# Varying an antibody Fv against an Actinomycetes transposase

The target is a transposase from Actinomycetes, possibly just one domain of it.

Target sequence: MESMGKTKHRRPRRSFTPEFKAEIVGLCRRGDRSIGQVAKDFELTGTVVRDWVKQARVTRASATG

Starting Fv, with each chain numbered sequentially: VH: QVQLQESGPGLVKPSETLSLTCTVSGGSISNNHWTWIRQPPGKGLEWIGYISSGGITRYNPSLKSRVTISVDTSKSQFSLKLSSVTAADTAVYYCATNDNDEYPYLGIADVWGHGTTVTVSS VL: DIQMTQSPSSVSASVGDRVTITCRASQGILSFLAWYQQKPGKAPKLLIYAASSLQSGVPSRFSGSGSGTDFTLTISSLQPEDFATYYCQQVFLAPFTFGQGTKVEIK

A model of the two together, with the target as the first chain:
């Protein structure tokens, strides 16, 4: 199943739009689910979700600062 | 351009296992989520479940103990088995996938098979 | 599970009419909503994804709006080929449930 579930020769699951990333970050900010649970629900890694959350905080701080 | 075609028996006896196959052409089976959806006569659409990258399966809780979705990469096929069927399982069964790079949601179905009618009758 | 409730169940309208179909989620789903059109004897066809994004090849008279729990599909000027049943689907959390459908009938 590894060859069936990998995105190793295509990019769709690794090439996320800014709108999708913003939706995921917004979900994490709601606080209903942990970053780990969000990652599981959307078949992302915890690392990716944490990175997106961190980037959104940095971007928001720069824009408001 | 991914294309999907369902196949399998149109008539299944109560208590037996419904078994369907979806053949994938015009693309690779290795990078998508492979979904089954059904529609009872005169009724709405019911999401059955999918199998995805890494072999993750998710099934509708209303069916979960009776459903198995699996993949055969050598044949470019994925399949549905639904055990212990009753008349309530009579429906058109669709296979589907999401091939939309711009909005890669797990549940969206932008490519559908033609559907196959399964009747459960004694 | 997230329940999706469509209204109305059916509508009868004339060519050229503006038709509005609503879909309500039992909990917030952000913009994780899709709309489908299904003609008799055919597989559903994706119209709208991400609540408001028009799928390639879909006529511009179709539009979607909303976020959170309340969503709307609008056909700005109904055409004879728009006779069909329309379904919303939440794609926020499995099971990815559909609304019960809205049948649009052309007078």
């Amino acid at each position: 199943m590894e060859s069936m579930g990998k995105t190793k020769h295509r990019r769709p699951r690794r090439s996320f739009t800014p709108e999708f990333k913003a939706e995921i970050v917004g979900l994490c900010r709601r606080g209903d689910r942990s970053i780990g649970q969000v990652a599981k629900d959307f078949e992302l890694t915890g690392t990716v979700v944490r990175d997106w959350v961190k980037q959104a905080r940095v971007t928001r701080a720069s824009a408001t600062g | 351009q991914v294309q999907l075609q369902e196949s399998g028996p149109g008539l299944v006896k109560p208590s037996e296992t419904l078994s369907l196959t979806c053949t994938v052409s015009g693309g690779s089976i290795s990078n998508n989520h492979w979904t089954w959806i059904r529609q009872p006569p005169g009724k709405g659409l019911e999401w059955i479940g999918y199998i995805s990258s890494g072999g993750i399966t998710r099934y509708n809780p209303s069916l979960k103990s009776r459903v198995t979705i699996s993949v055969d990469t050598s044949k470019s096929q994925f399949s549905l088995k639904l055990s212990s069927v009753t008349a309530a399982d009579t429906a058109v069964y669709y296979c589907a996938t999401n091939d939309n790079d711009e909005y890669p949601y797990l549940g969206i179905a932008d490519v559908w098979g033609h559907g196959t009618t399964v009747t459960v009758s004694s | 599970d997230i329940q999706m409730t469509q209204s109305p169940s059916s509508v009868s309208a004339s060519v050229g009419d503006r038709v509005t179909i609503t879909c309500r989620a039992s909990q917030g789903i952000l913009s994780f909503l899709a709309w489908y059109q299904q003609k008799p004897g055919k597989a559903p066809k994706l119209l709208i994804y991400a609540a408001s994004s028009l799928q390639s090849g879909v006529p511009s008279r179709f539009s979607g709006s909303g976020s959170g729990t309340d969503f709307t599909l609008t056909i700005s000027s109904l055409q004879p080929e728009d006779f069909a049943t329309y379904y919303c689907q939440q794609v926020f959390l499995a099971p990815f449930t559909f609304g019960q459908g809205t049948k649009v009938e052309i007078k």

Every structure and binding effect described here is computed, and nothing has been measured.

## 1. VL F32Y and F92Y

In the starting design, our first parent, VL Phe32 (CDR-L1) rests against the target's Glu23 and Phe42, and VL Phe92 (CDR-L3) against its Leu27 and Arg33. Each gains a hydroxyl.

The variant is predicted to weaken binding, and the model cannot place it reliably. Burying a polar group near Leu27 or Phe42 may be costly, though either substitution could be responsible.

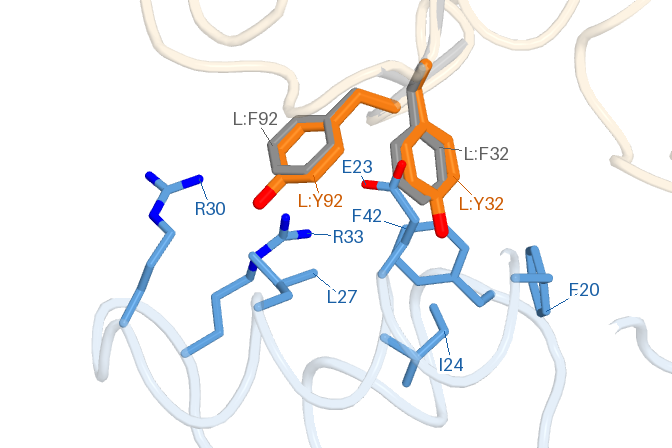
VL F92Y and F32Y laid onto the parent's pose near target Glu23, Leu27, Arg33 and Phe42, with old side chains gray, new ones orange and target residues blue. Dashes in these pictures mark polar contacts in a single prediction; a bond that most other predictions lack is treated as absent in the text.

## 2. VH S53D and Y105W

VH Ser53 (CDR-H2) has no stable contact with the target, while VH Tyr105 (CDR-H3) lies against target Phe20.

This pair underperforms in silico, leaving the binding geometry uncertain. Tryptophan may be too bulky beside Phe20, but the added negative charge could also matter.

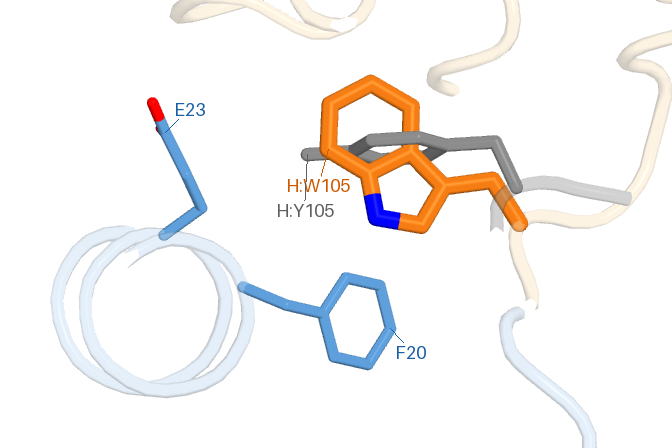
VH Y105W with target Phe20 and Glu23.

## 3. VH R58W and Y105H

VH Arg58 (CDR-H2) hydrogen-bonds to the backbone of target Lys40 and Asp41. It becomes tryptophan, and VH Tyr105, the partner of Phe20, becomes histidine.

By the model, the variant is less likely to bind, and no dependable pose emerges. Tryptophan cannot reproduce arginine's array of hydrogen-bond donors, and histidine offers Phe20 a smaller, more polar ring. Either might hurt.

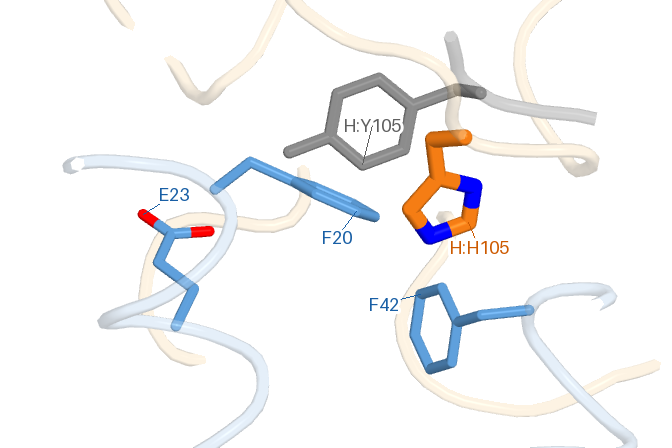
VH Y105H with target Phe20, Glu23 and Phe42.

## 4. VH N31G and P104E, VL F92V

VH Asn31 (CDR-H1) grazes target His9, Arg10 and Arg13. VH Pro104 (CDR-H3) sits against target Phe16, and VL Phe92 against Leu27 and Arg33.

The modelled interaction gets weaker, with no trustworthy placement. Trading a rigid, nonpolar proline for a charge beside Phe16 is a plausible cause, but the three changes cannot be separated.

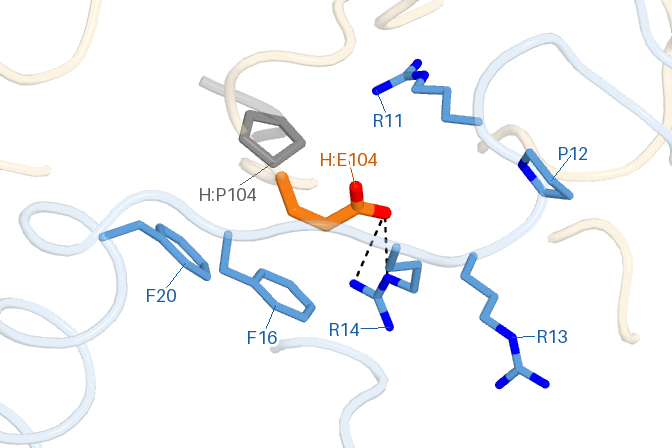
VH P104E with target Arg13, Arg14, Phe16 and Phe20.

## 5. VH G55H and E102L

VH Gly55 (CDR-H2) makes no lasting contact, and VH Glu102 (CDR-H3) only brushes target Thr17.

Together the substitutions are predicted to strengthen binding, and this variant becomes the parent. Neither new side chain steadily touches the target, but the pose shifts. VH Arg58 gains a salt bridge to target Glu43, VL Phe32 reaches Phe20, and VL Phe92 reaches Phe42. The benefit therefore seems indirect, perhaps arising from altered loop shape.

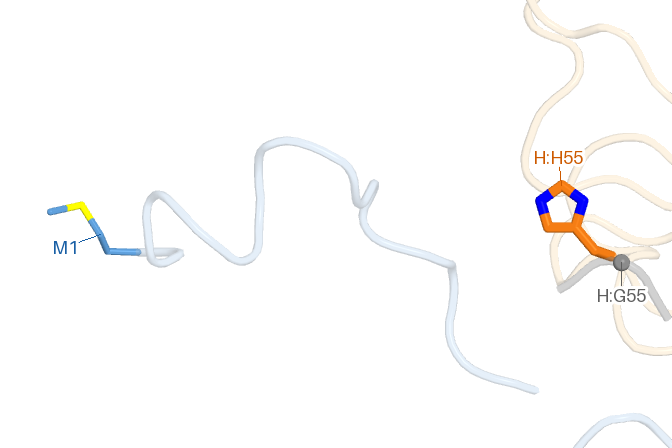
VH G55H with target Met1.

## 6. VL L93Y

VL Leu93 (CDR-L3) leans on target Asp41 in the new parent.

Tyrosine here is predicted to diminish binding. The pose moves, and the ring meets target Arg33 instead of Asp41. In this loop, the larger residue may be unable to reach one without leaving the other.

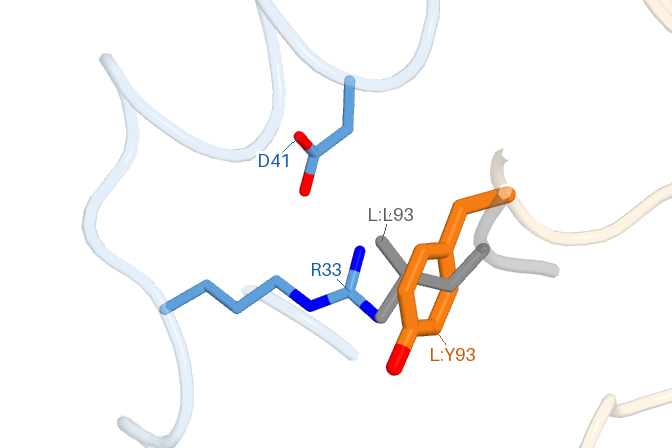
VL L93Y with target Arg33 and Asp41.

## 7. VH H33Y and R58K

VH His33 (CDR-H1) now lightly touches target Glu43. VH Arg58 bonds to the Lys40 and Asp41 backbone, lies along Asp41 and pairs with Glu43.

The variant underperforms its parent in silico, and its pose is unresolved. Lysine keeps the charge but lacks the branched guanidinium that can serve several acceptors at once. That may explain the loss, although the bulkier VH Tyr33 could contribute.

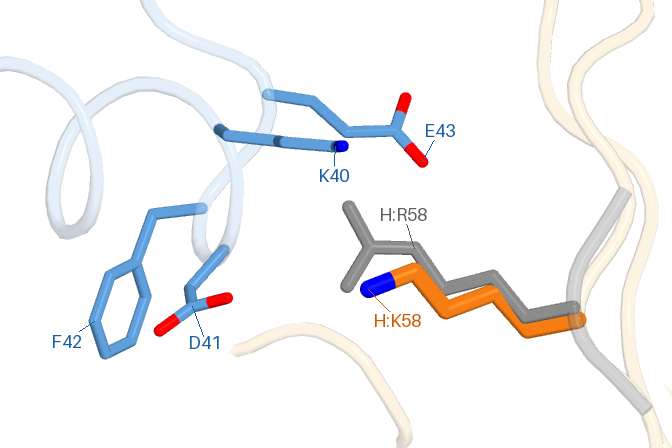
VH R58K with target Lys40, Asp41, Phe42 and Glu43.

## 8. VL V91L, F92V and L93Y

These residues are neighbors in CDR-L3. VL Val91 has no regular contact, VL Phe92 covers target Leu27, Arg33 and Phe42, and VL Leu93 meets Asp41.

The modelled interaction gets stronger, and all three substitutions are carried forward. In a shifted pose, VL Leu91 skims Phe42, VL Val92 keeps Leu27, and VL Tyr93 spans both Arg33 and Asp41. VH Tyr103 also gains target Arg14, and VL Phe32 gains Leu27.

VL L93Y underperformed alone, and F92V was part of unfavorable variant 4, so context matters. Shrinking VL 92 may make room for the tyrosine next door, though no variant isolates that effect.

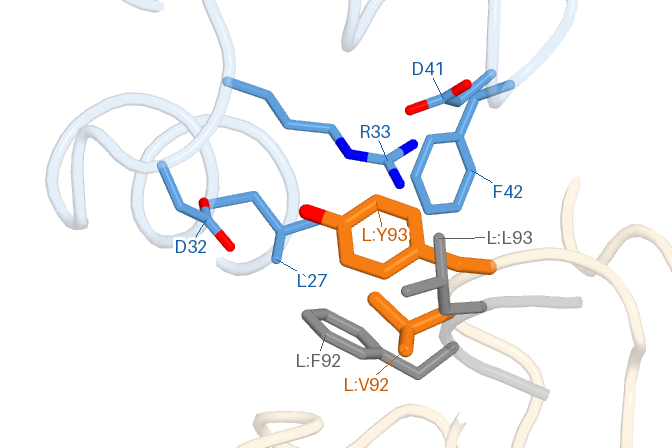
VL L93Y and F92V with target Leu27, Arg33, Asp41 and Phe42.

## 9. VH R58H

Here VH Arg58 changes alone. In the parent it lies against target Asp41 and hydrogen-bonds to the backbone there and at Lys40.

The model finds this variant far less likely to bind. VH His58 makes no stable contact, and the pose shifts. Histidine is shorter and mostly neutral, so it probably cannot reach and satisfy those backbone carbonyls. This fits the earlier tryptophan and lysine results.

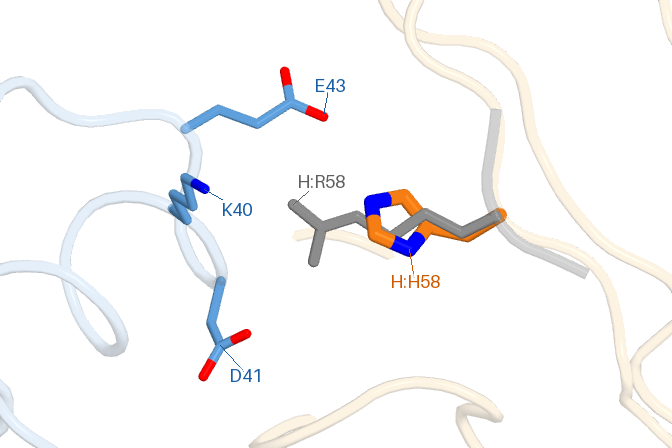
VH R58H with target Lys40, Asp41 and Glu43.

## 10. VL Y93I

VL Tyr93, which spans target Arg33 and Asp41, becomes isoleucine.

Predicted binding is about the same, so the parent stays. VL Ile93 only grazes both residues, and VH Arg58 loses its backbone bond to Asp41. The contacts do not explain the tie, but the ring appears dispensable in this loop.

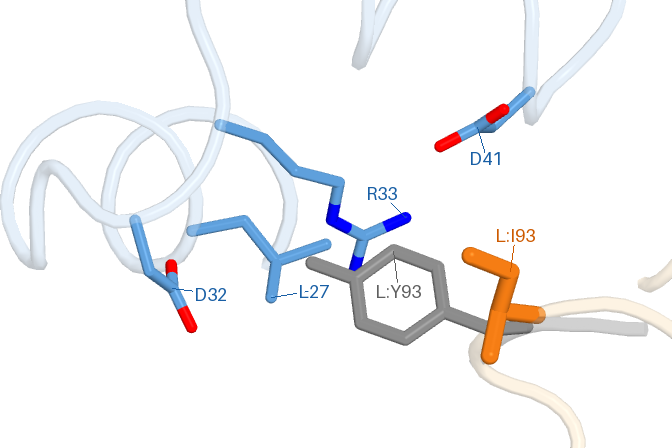
VL Y93I with target Arg33 and Asp41.

## 11. VH H55R and R58M

VH His55 has no steady partner, whereas VH Arg58 holds the target backbone at Lys40 and Asp41.

This combination is predicted to weaken binding sharply, and the model settles on no reliable pose. Methionine is long, but its side chain cannot donate hydrogen bonds. Losing VH Arg58 is the likely cause, and an arginine at VH 55 does not compensate.

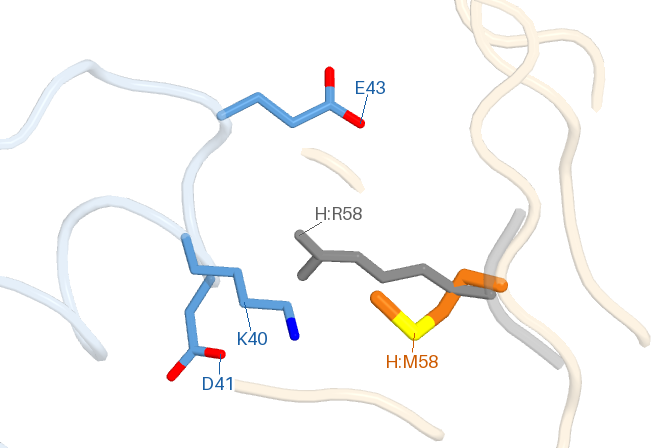
VH R58M with target Lys40, Asp41 and Glu43.

## 12. VL L30R

VL Leu30 (CDR-L1) rests on Glu23 and Leu27, along a target helix.

Arginine is predicted to boost binding and joins the parent. It keeps those contacts, extends to target Gly26 and forms a salt bridge with Glu23, although VH Tyr103 loses Arg14. Arginine probably suits this mixed surface because its hydrocarbon stem can stand in for leucine while its tip pairs with the acid.

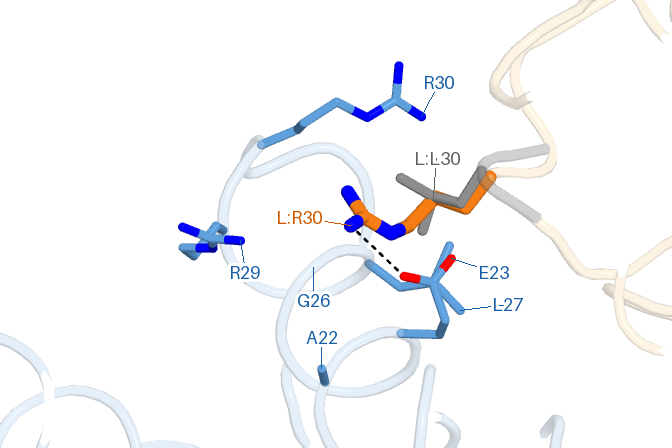
VL L30R with target Glu23, Gly26 and Leu27.

## 13. VH G54S and I108L, VL F96Y

VH Gly54 (CDR-H2) brushes target His9. Neither VH Ile108 (CDR-H3) nor VL Phe96 (CDR-L3) touches the target consistently.

The modelled interaction hardly changes, and the parent is retained. VL Tyr96 just reaches Asp41, while the other new residues have no stable contacts. As the pose shifts, VH Arg58 loses its Glu43 salt bridge and VH Tyr103 leaves Pro12. These conservative changes may simply be too peripheral to matter much.

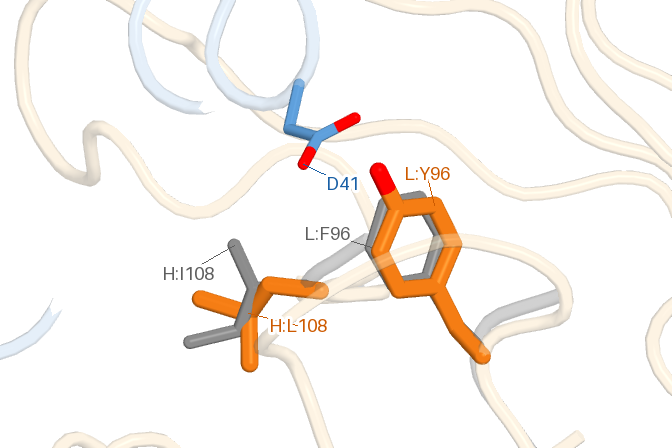
VL F96Y and VH I108L with target Asp41.

## 14. VH N100E and Y103W, VL S31R

In CDR-H3, VH Asn100 grazes target Arg13, and VH Tyr103 lies against Pro12 and Arg13. VL Ser31 (CDR-L1) hydrogen-bonds to Glu23 through both its backbone and its side chain.

The variant performs on par in silico and is not carried forward. VH Glu100 skims Pro12, and VH Trp103 moves to Arg14 and Phe16. VL Arg31 keeps the backbone bond but swaps the side-chain bond for packing against Glu23. The exchanges may roughly cancel.

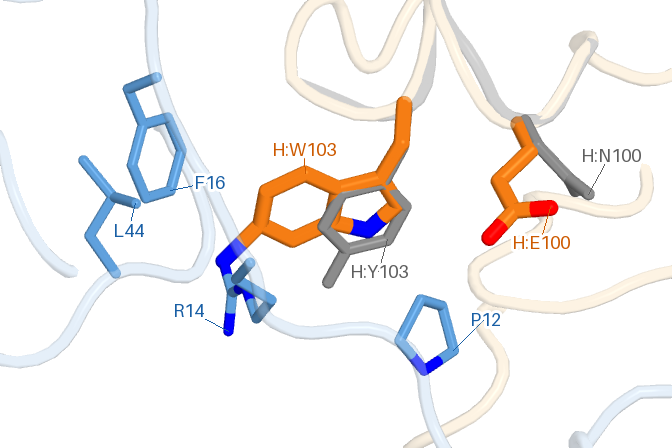
VH Y103W and N100E near target Pro12, Arg14 and Phe16, with the old binder laid onto the new pose.

## 15. VH N32L and Y105F, VL F32D

VH Asn32 (CDR-H1) lightly touches target Arg13, and VH Tyr105 meets Phe20. VL Phe32 nestles among Phe20, Glu23, Leu27 and Phe42.

Binding is predicted to diminish greatly, and no credible pose is found. VL F32D is the main suspect, since it removes a ring from a hydrophobic patch and puts a negative charge beside Glu23. The VH substitutions may share the blame.

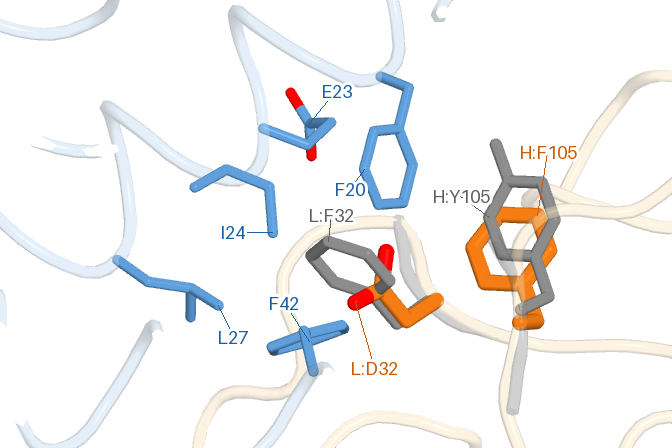
VL F32D and VH Y105F laid onto the parent's pose, with target Phe20, Glu23, Leu27 and Phe42.

## The best design

Variant 12 is the best overall, carrying VH G55H and E102L with VL L30R, V91L, F92V and L93Y. By the model it is far more likely to bind than the starting Fv, though confidence in its interface is only moderate.

Final sequence: VH: QVQLQESGPGLVKPSETLSLTCTVSGGSISNNHWTWIRQPPGKGLEWIGYISSGHITRYNPSLKSRVTISVDTSKSQFSLKLSSVTAADTAVYYCATNDNDLYPYLGIADVWGHGTTVTVSS VL: DIQMTQSPSSVSASVGDRVTITCRASQGIRSFLAWYQQKPGKAPKLLIYAASSLQSGVPSRFSGSGSGTDFTLTISSLQPEDFATYYCQQLVYAPFTFGQGTKVEIK

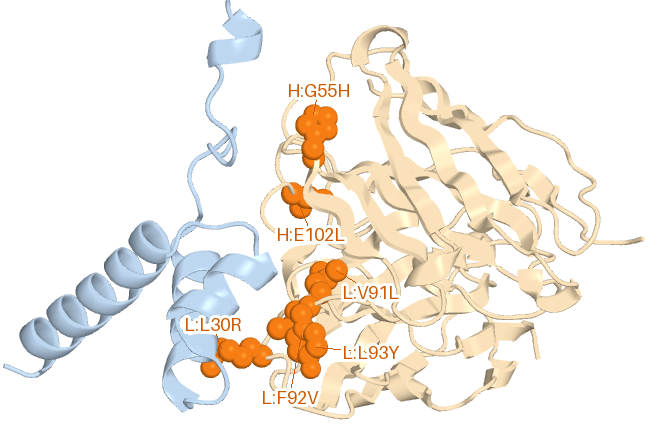
The final complex, with the target pale blue, the binder pale orange and the side chains that differ from the start as orange spheres.

## What this target wants

The predictions favor nonpolar cover for target Phe16, Phe20, Leu27 and Phe42, supplied by VH Pro104, Tyr105 and Leu106 with VL Phe32 and Val92. Variants altering VH 104, VH 105 or VL 32 all fared worse, though always alongside other substitutions.

At the acidic edges, they favor arginine and other hydrogen-bond donors. VH Arg58 engages the Lys40 and Asp41 backbone and joins VH Tyr50 at Glu43, while VL Arg30 and Ser31 engage Glu23. The target's basic loop meets VH Asp101 at Arg14 and VH Tyr103 at Pro12 and Arg13. CDR-L3 is best judged as a unit, with tyrosine or isoleucine acceptable at VL 93 beside Leu91 and Val92.

Above all, the predictions argue against replacing VH Arg58, and more tentatively against putting acidic or more polar side chains on the hydrophobic patch.